# Minibinder designs against a putative pterin-4-alpha-carbinolamine dehydratase

The target was a putative bacterial pterin-4-alpha-carbinolamine dehydratase.

Target sequence: MSPLSFQELESELKQLNGWTIENGKLHRAYQFPSFVEAFGFMSSLALVSEALGHHPEWFNVYNRVTIDLTTHDAGGITSKDIEWARKANQLEQFP

Starting binder: SNKDKVEELFKKYGGAAFIKNKDGSFVFLFEANGNPFSREIKAFSEAELDKILADPEIQAEMERMLAALQ

Modelled complex:
Amino acid sequence: MSPLSFQELESELKQLNGWTIENGKLHRAYQFPSFVEAFGFMSSLALVSEALGHHPEWFNVYNRVTIDLTTHDAGGITSKDIEWARKANQLEQFP
Amino acid sequence: SNKDKVEELFKKYGGAAFIKNKDGSFVFLFEANGNPFSREIKAFSEAELDKILADPEIQAEMERMLAALQ
């Protein structure tokens, strides 16, 4: 699997509200009203990660979750990273 | 437009595009040496974007990014 081309990234980012590219990775930071809500979000995305066979680099302190997505074997951002980010945005709407 | 001018300048080094998100804000996506970079721009229309891109502080930042590509 190859990293997305510039044109593919352009098209995908139009649909990925809140996501940017930081240090070569697809990036987003979340802040929730509480630790329990942050943990619940991460727990739901743990299930998504297993279903997709693709897992994020992420960090949680209290109510904050910071997420970085890349496909290490491909050396960049792939469609797997995009699909994960899309699922995260969908969960944000329907916690 | 200022957005067109910025895209033209950055395209010398790879891809460059201003992308409008679903919430109406913009991201500037560009490419250097095959690597993607982005920067969020808090503008909610093309007219507002062009106004922000005329700001001397933003122009200086864009120039710093271009210099780093050389």
């Amino acid at each position: 699997m190859s990293p997305l081309s510039f044109q593919e990234l352009e098209s995908e980012l139009k649909q990925l509200n809140g996501w940017t590219i930081e240090n070569g990775k697809l990036h987003r930071a979340y802040q929730f009203p509480s630790f329990v809500e942050a943990f619940g979000f991460m727990s739901s995305l743990a299930l998504v990660s297993e279903a997709l066979g693709h897992h994020p680099e992420w960090f949680n302190v209290y109510n904050r979750v910071t997420i970085d997505l890349t496909t290490h074997d491909a050396g960049g951002i792939t469609s797997k990273d995009i699909e994960w980010a899309r699922k995260a945005n969908q969960l944000e709407q329907f916690p | 437009s200022n957005k067109d001018k910025v895209e033209e300048l950055f395209k010398k080094y790879g891809g460059a595009a201003f992308i409008k998100n679903k919430d109406g804000s913009f991201v500037f996506l560009f490419e250097a040496n095959g690597n993607p970079f982005s920067r969020e721009i808090k503008a909610f229309s093309e007219a507002e974007l062009d106004k922000i891109l005329a700001d001397p502080e933003i122009q200086a930042e864009m120039e710093r990014m271009l210099a780093a590509l050389q």

All structures and binding effects described here came from computation, not experiment.

## 1. A17I, K22R, E31D

Binder Ala17 lay against target Phe6 and Glu10, binder Lys22 against target Gln15, and binder Glu31 against target Phe6. Under these replacements, the predicted interface became much weaker. No reliable pose emerged to explain why, so the starting design remained the current lead.

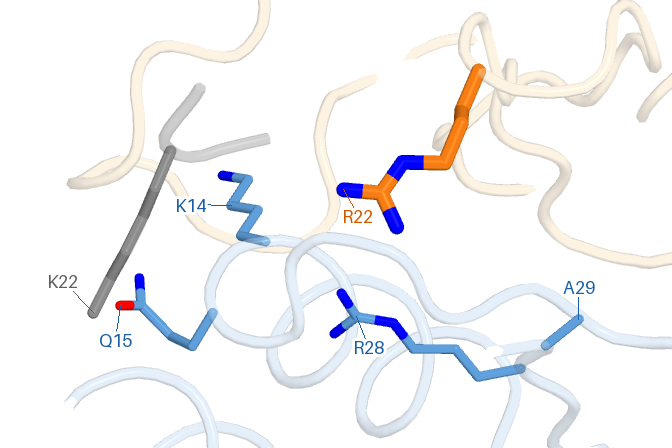
K22R overlaid on the earlier pose near target Lys14 and Gln15, with the old side chain gray, the new one orange and target residues blue. Dashes in these pictures mark polar contacts in a single prediction; the text follows the consensus of the predictions, so the two can differ.

## 2. G15E, A17K

Binder Gly15 grazed target Phe6, while binder Ala17 contacted target Phe6 and Glu10. With both replaced, the predicted association improved, and this mutant became the current lead. Binder Glu15 packed against target Phe6 and hydrogen-bonded to target Gln7; binder Lys17 added a salt bridge to target Glu10. Long side chains with charged tips probably suited this mixed aromatic and polar patch, though neither replacement could be credited alone.

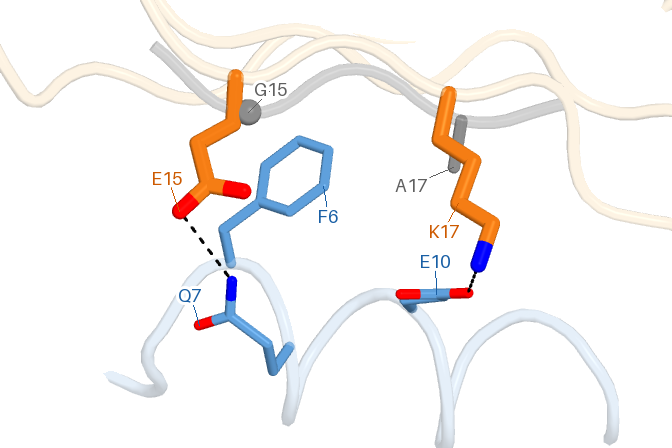
G15E and A17K beside target Phe6, Gln7 and Glu10.

## 3. A16T

Binder Ala16 only brushed target Phe6. In the A16T mutant, the modelled interaction was weakened. Threonine made the same marginal contact, so the interface offered no explanation; its extra bulk may have fitted the binder's own strand poorly.

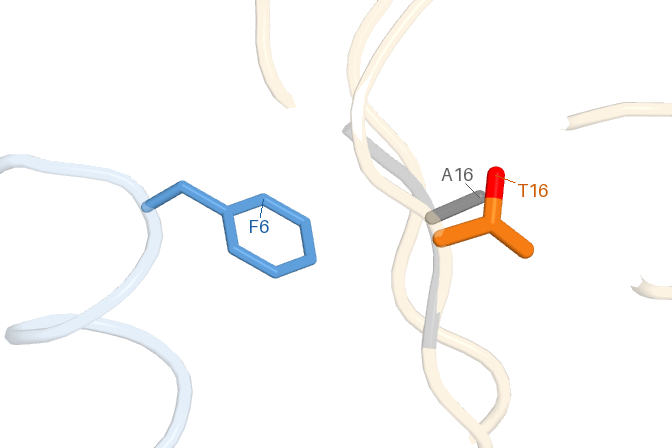
A16T near target Phe6.

## 4. S38A

Binder Ser38 touched target Ile21 and hydrogen-bonded to its backbone. Under S38A, the computed interface became stronger, giving a new current lead. Alanine packed against target Thr20 and Ile21 and formed a backbone-to-backbone hydrogen bond with the latter. Removing the hydroxyl may have let the two strands settle together.

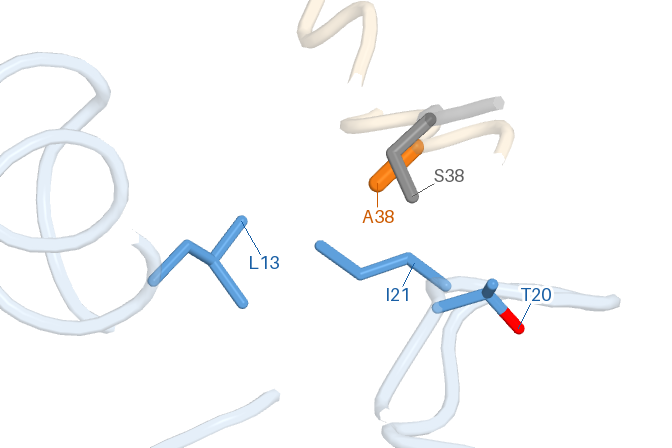
S38A with target Leu13, Thr20 and Ile21.

## 5. K22F, A38H

Binder Lys22 touched target Gln15 and made backbone hydrogen bonds with target Lys14 and Asn17; binder Ala38 sat against target Thr20 and Ile21. With these replacements, the predicted association deteriorated sharply. No dependable pose was found. A histidine ring could have crowded the adjoining strands, but phenylalanine may also have contributed.

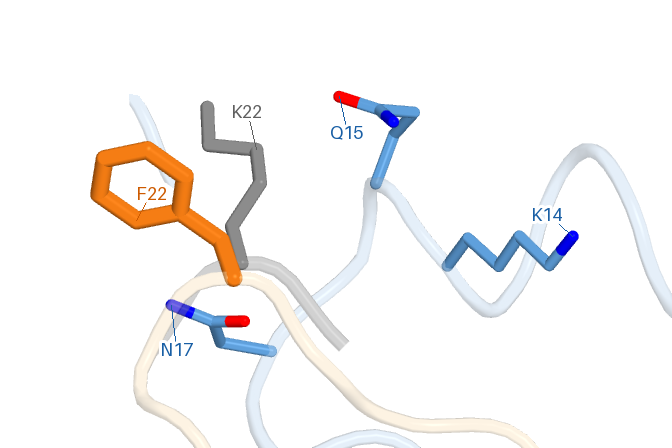
K22F overlaid on the earlier pose, with target Lys14, Gln15 and Asn17.

## 6. A16L, K17H

Binder Ala16 skimmed target Phe6, and binder Lys17 touched that ring while pairing with target Glu10. In this mutant, the modelled interaction was weakened. Leucine made no steady contact, and histidine exchanged the salt bridge for a hydrogen bond. Binder Glu15 also lost target Gln7, and binder Leu29 lost target Leu9. Reduced charge at 17 or added bulk at 16 could have been responsible.

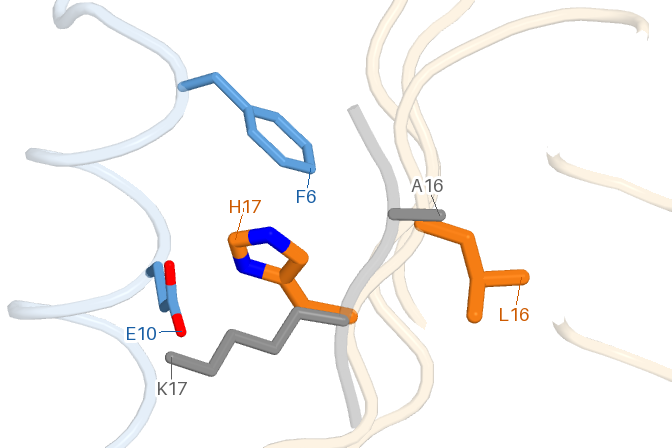
A16L and K17H near target Phe6 and Glu10.

## 7. K22E

Binder Lys22 contacted target Lys14, Gln15 and Asn17. Under K22E, the predicted interface became neither stronger nor weaker, and the current lead stood. Glutamate kept the backbone bond to target Lys14 and the packing against Gln15, although the bond to Asn17 disappeared, as did binder Asn21's contact with target Lys14. Charge apparently mattered little at this loop position.

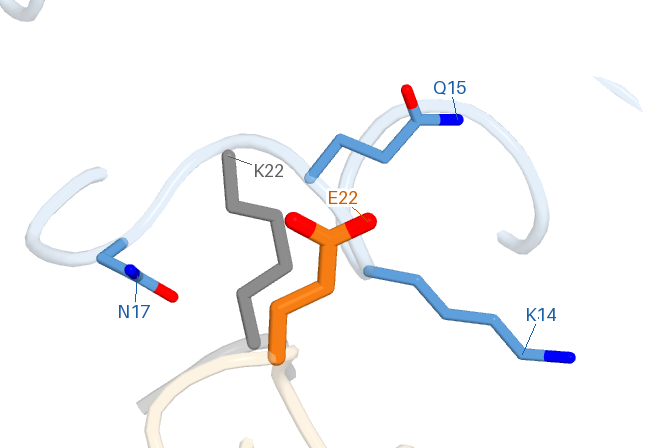
K22E beside target Lys14, Gln15 and Asn17.

## 8. K17R

Binder Lys17 rested on target Phe6 and Glu10, forming a salt bridge with the latter. With K17R, the computed association seemed to hold, and lysine was retained. Arginine lost the packing against target Glu10 but kept the salt bridge and ring contact, suggesting that either long, positive side chain served.

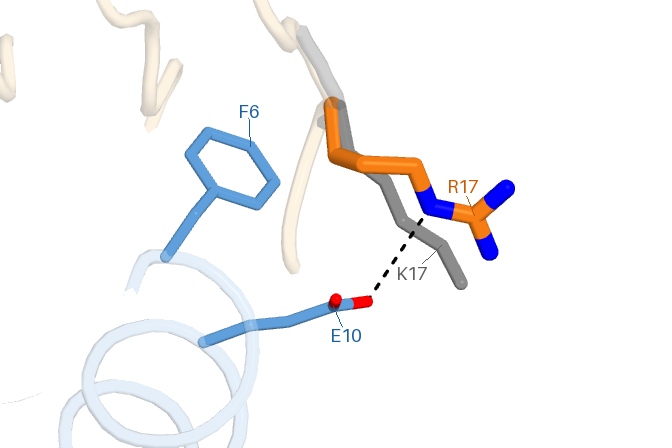
K17R with target Phe6 and Glu10.

## 9. N21L, L29I

Binder Asn21 touched target Lys14 and Asn17, while binder Leu29 covered target Phe6, Leu9, Glu10 and Leu13. In this mutant, the predicted interaction was greatly weakened. Binder Leu21 kept both neighbors, but Ile29 no longer reached target Glu10. Binder Asp23 lost its hydrogen bond to target Asn17, though binder Ile19 gained target Leu13. These modest shifts hardly explained so large a decline; lost polarity at 21 or altered branching at 29 may have mattered.

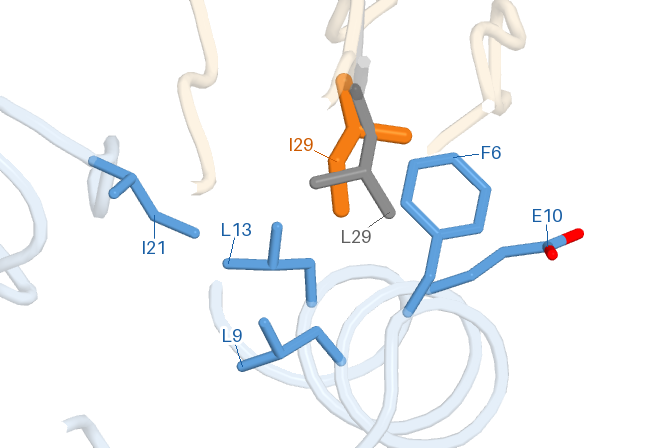
L29I among target Phe6, Leu9, Glu10, Leu13 and Ile21.

## 10. I19L, E31D, E40D

Binder Ile19 lay against target Glu10 and Lys14, binder Glu31 met target Phe6, and binder Glu40 grazed target Thr20. Under these replacements, the modelled interface became far weaker. No trustworthy pose remained. The first mutant had shared both E31D and this result, casting suspicion on the shorter side chain without isolating it.

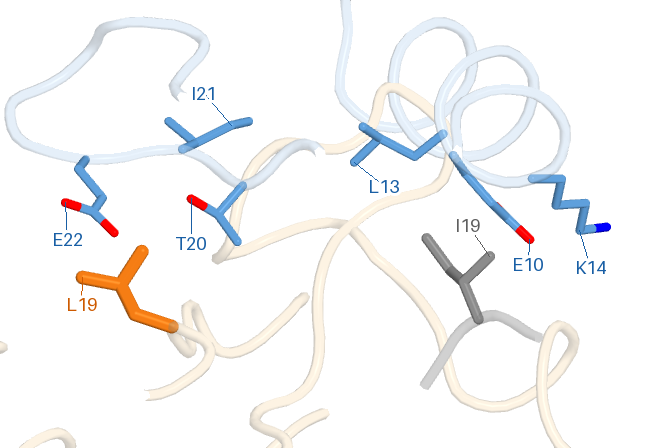
I19L overlaid on the earlier pose, near target Glu10, Leu13 and Lys14.

## 11. N21L, D23G, E31F

Binder Asn21 contacted target Lys14 and Asn17, binder Asp23 hydrogen-bonded to target Asn17, and binder Glu31 touched target Phe6. With all three replaced, the predicted association deteriorated markedly. Phenylalanine reached target Phe6 and Leu9, but leucine only brushed the target and glycine had no stable contact. Hydrogen bonds to target Gln7 and Lys14 also vanished, along with packing against target Thr20. The added hydrophobic contact apparently could not offset these losses.

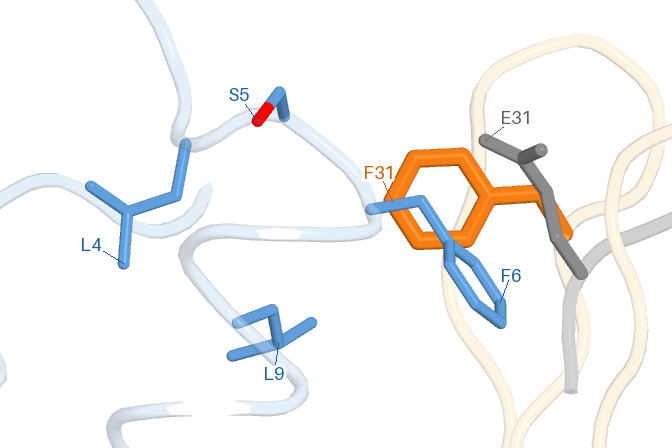
E31F beside target Leu4, Ser5, Phe6 and Leu9.

## 12. K17V, D23M

Binder Lys17 formed the salt bridge to target Glu10, and binder Asp23 hydrogen-bonded to target Asn17. In this mutant, the computed interaction was severely weakened. No credible pose was obtained. Both polar contacts may have suffered, valine being short and uncharged and methionine largely nonpolar.

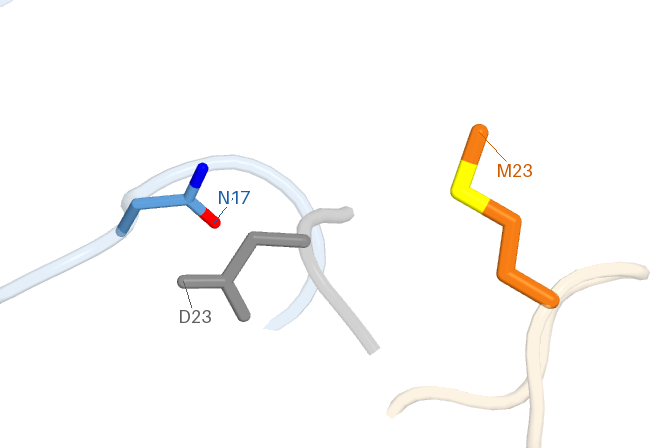
D23M overlaid on the earlier pose, near target Asn17.

## 13. A38V

Binder Ala38 packed against target Thr20 and Ile21, sharing a backbone bond with the latter. Under A38V, the predicted interface became weaker. Valine kept these contacts, and both it and binder Ile19 gained target Leu13. However, binder Glu15 and Asp23 lost their hydrogen bonds, and binder Asn21 lost target Lys14. The branched side chain probably nudged the binder out of position.

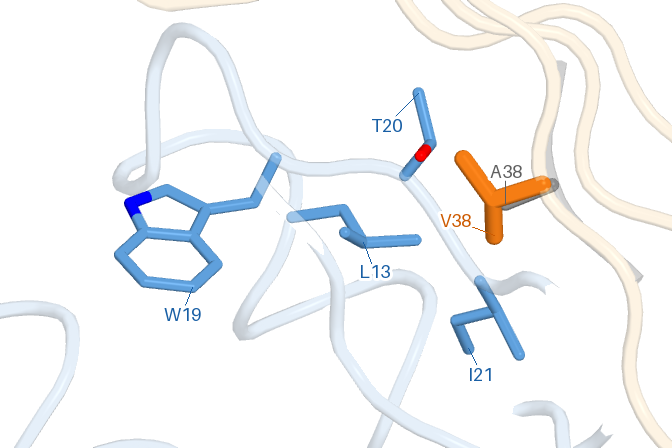
A38V with target Leu13, Trp19, Thr20 and Ile21.

## 14. A16K

Binder Ala16 made only glancing contact with target Phe6. With A16K, the modelled association deteriorated steeply. There was no reliable pose to interpret. Together with the threonine and leucine mutants, this suggested that larger side chains here disturbed the binder's own structure.

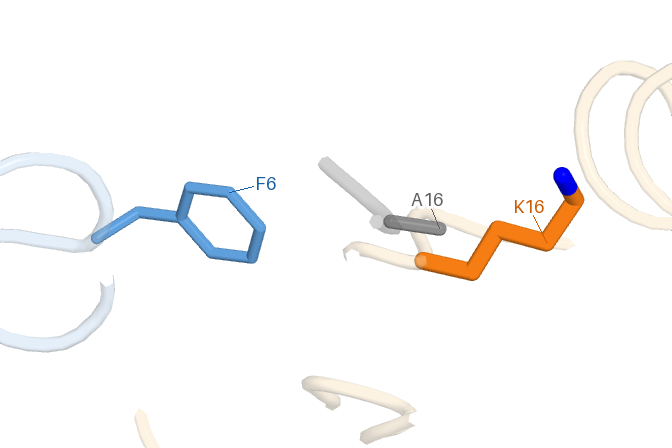
A16K overlaid on the earlier pose, near target Phe6.

## 15. K20Q, N21Q, A38G

Binder Lys20 grazed target Lys14, binder Asn21 touched target Lys14 and Asn17, and binder Ala38 met target Thr20 and Ile21. In this mutant, the predicted interaction was strengthened, making it the current lead. Binder Gln21 hydrogen-bonded to the backbone of target Leu13, Leu16, Gly18 and Trp19. Binder Gln20 and Gly38 made only faint contact, while binder Ile19 gained target Leu13 and binder Glu40 gained target Thr20. Glutamine's extra methylene plausibly carried its amide into the target loop, although the three effects were not separated.

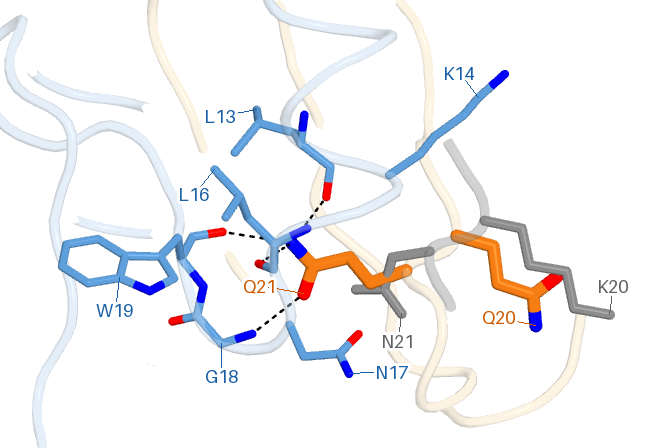
K20Q and N21Q beside target Leu13, Lys14 and Leu16 through Trp19.

## 16. E15L, Q21M

Binder Glu15 touched target Phe6 and hydrogen-bonded to target Gln7, while binder Gln21 bonded to the target loop's backbone. Under these replacements, the computed interface became weaker, and the current lead was kept. Leucine still met target Phe6 and methionine packed against target Leu13 and Lys14, but both positions lost their hydrogen bonds. Binder Leu29 also lost target Leu13. Packing alone seemed a poor substitute for the polar contacts.

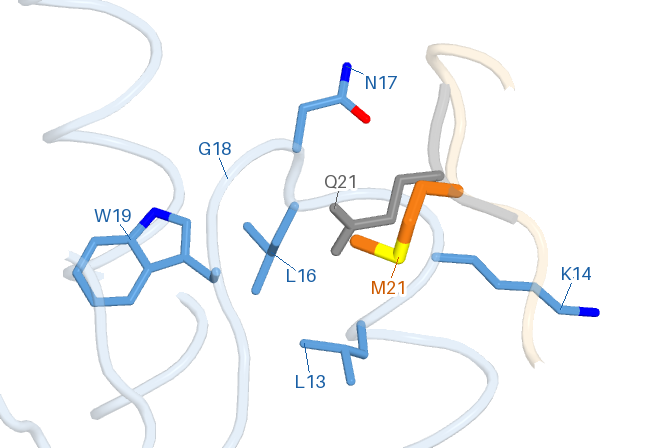
Q21M with target Leu13, Lys14 and Leu16 through Trp19.

## What the predictions favored

The best design carried G15E, A17K, K20Q, N21Q and S38G. Its interface was confidently modelled, and its predicted binding far exceeded that of the starting design.

Final binder: SNKDKVEELFKKYGEAKFIQQKDGSFVFLFEANGNPFGREIKAFSEAELDKILADPEIQAEMERMLAALQ

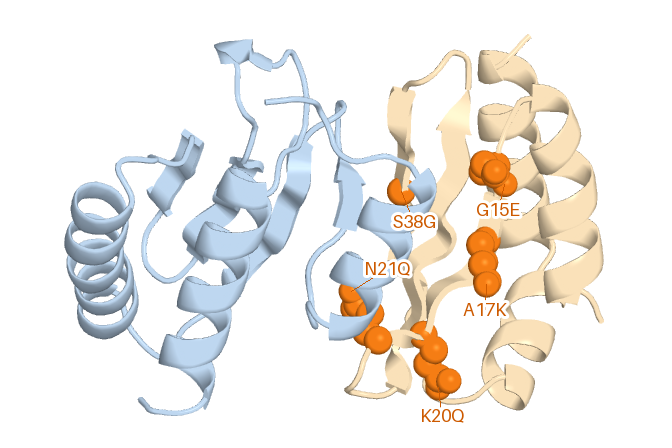
The final complex, with the target pale blue, the binder pale orange and side chains changed from the start as orange spheres.

The predictions favored nonpolar packing along the target's helix, supplied by binder Leu29 across target Phe6, Leu9, Glu10 and Leu13, binder Ile19 against target Glu10, Leu13 and Lys14, and binder Pro36 against target Leu9 and Ile21. Binder Glu31 added contact with target Phe6, and binder Val27 and Glu40 met target Thr20.

Around that core, they favored polar side chains with enough reach: binder Glu15 for target Gln7, lysine or arginine at binder 17 for target Glu10, binder Gln21 for the target loop's backbone, and binder Asp23 for target Asn17. Binder position 22 accepted either charge.

They disfavored anything larger than alanine at binder positions 16 and 38. Mutants that shortened binder Glu31, reshaped binder Ile19 or Leu29, or put hydrophobic residues in place of the polar contacts also fared poorly, though each carried several replacements, leaving those warnings less certain.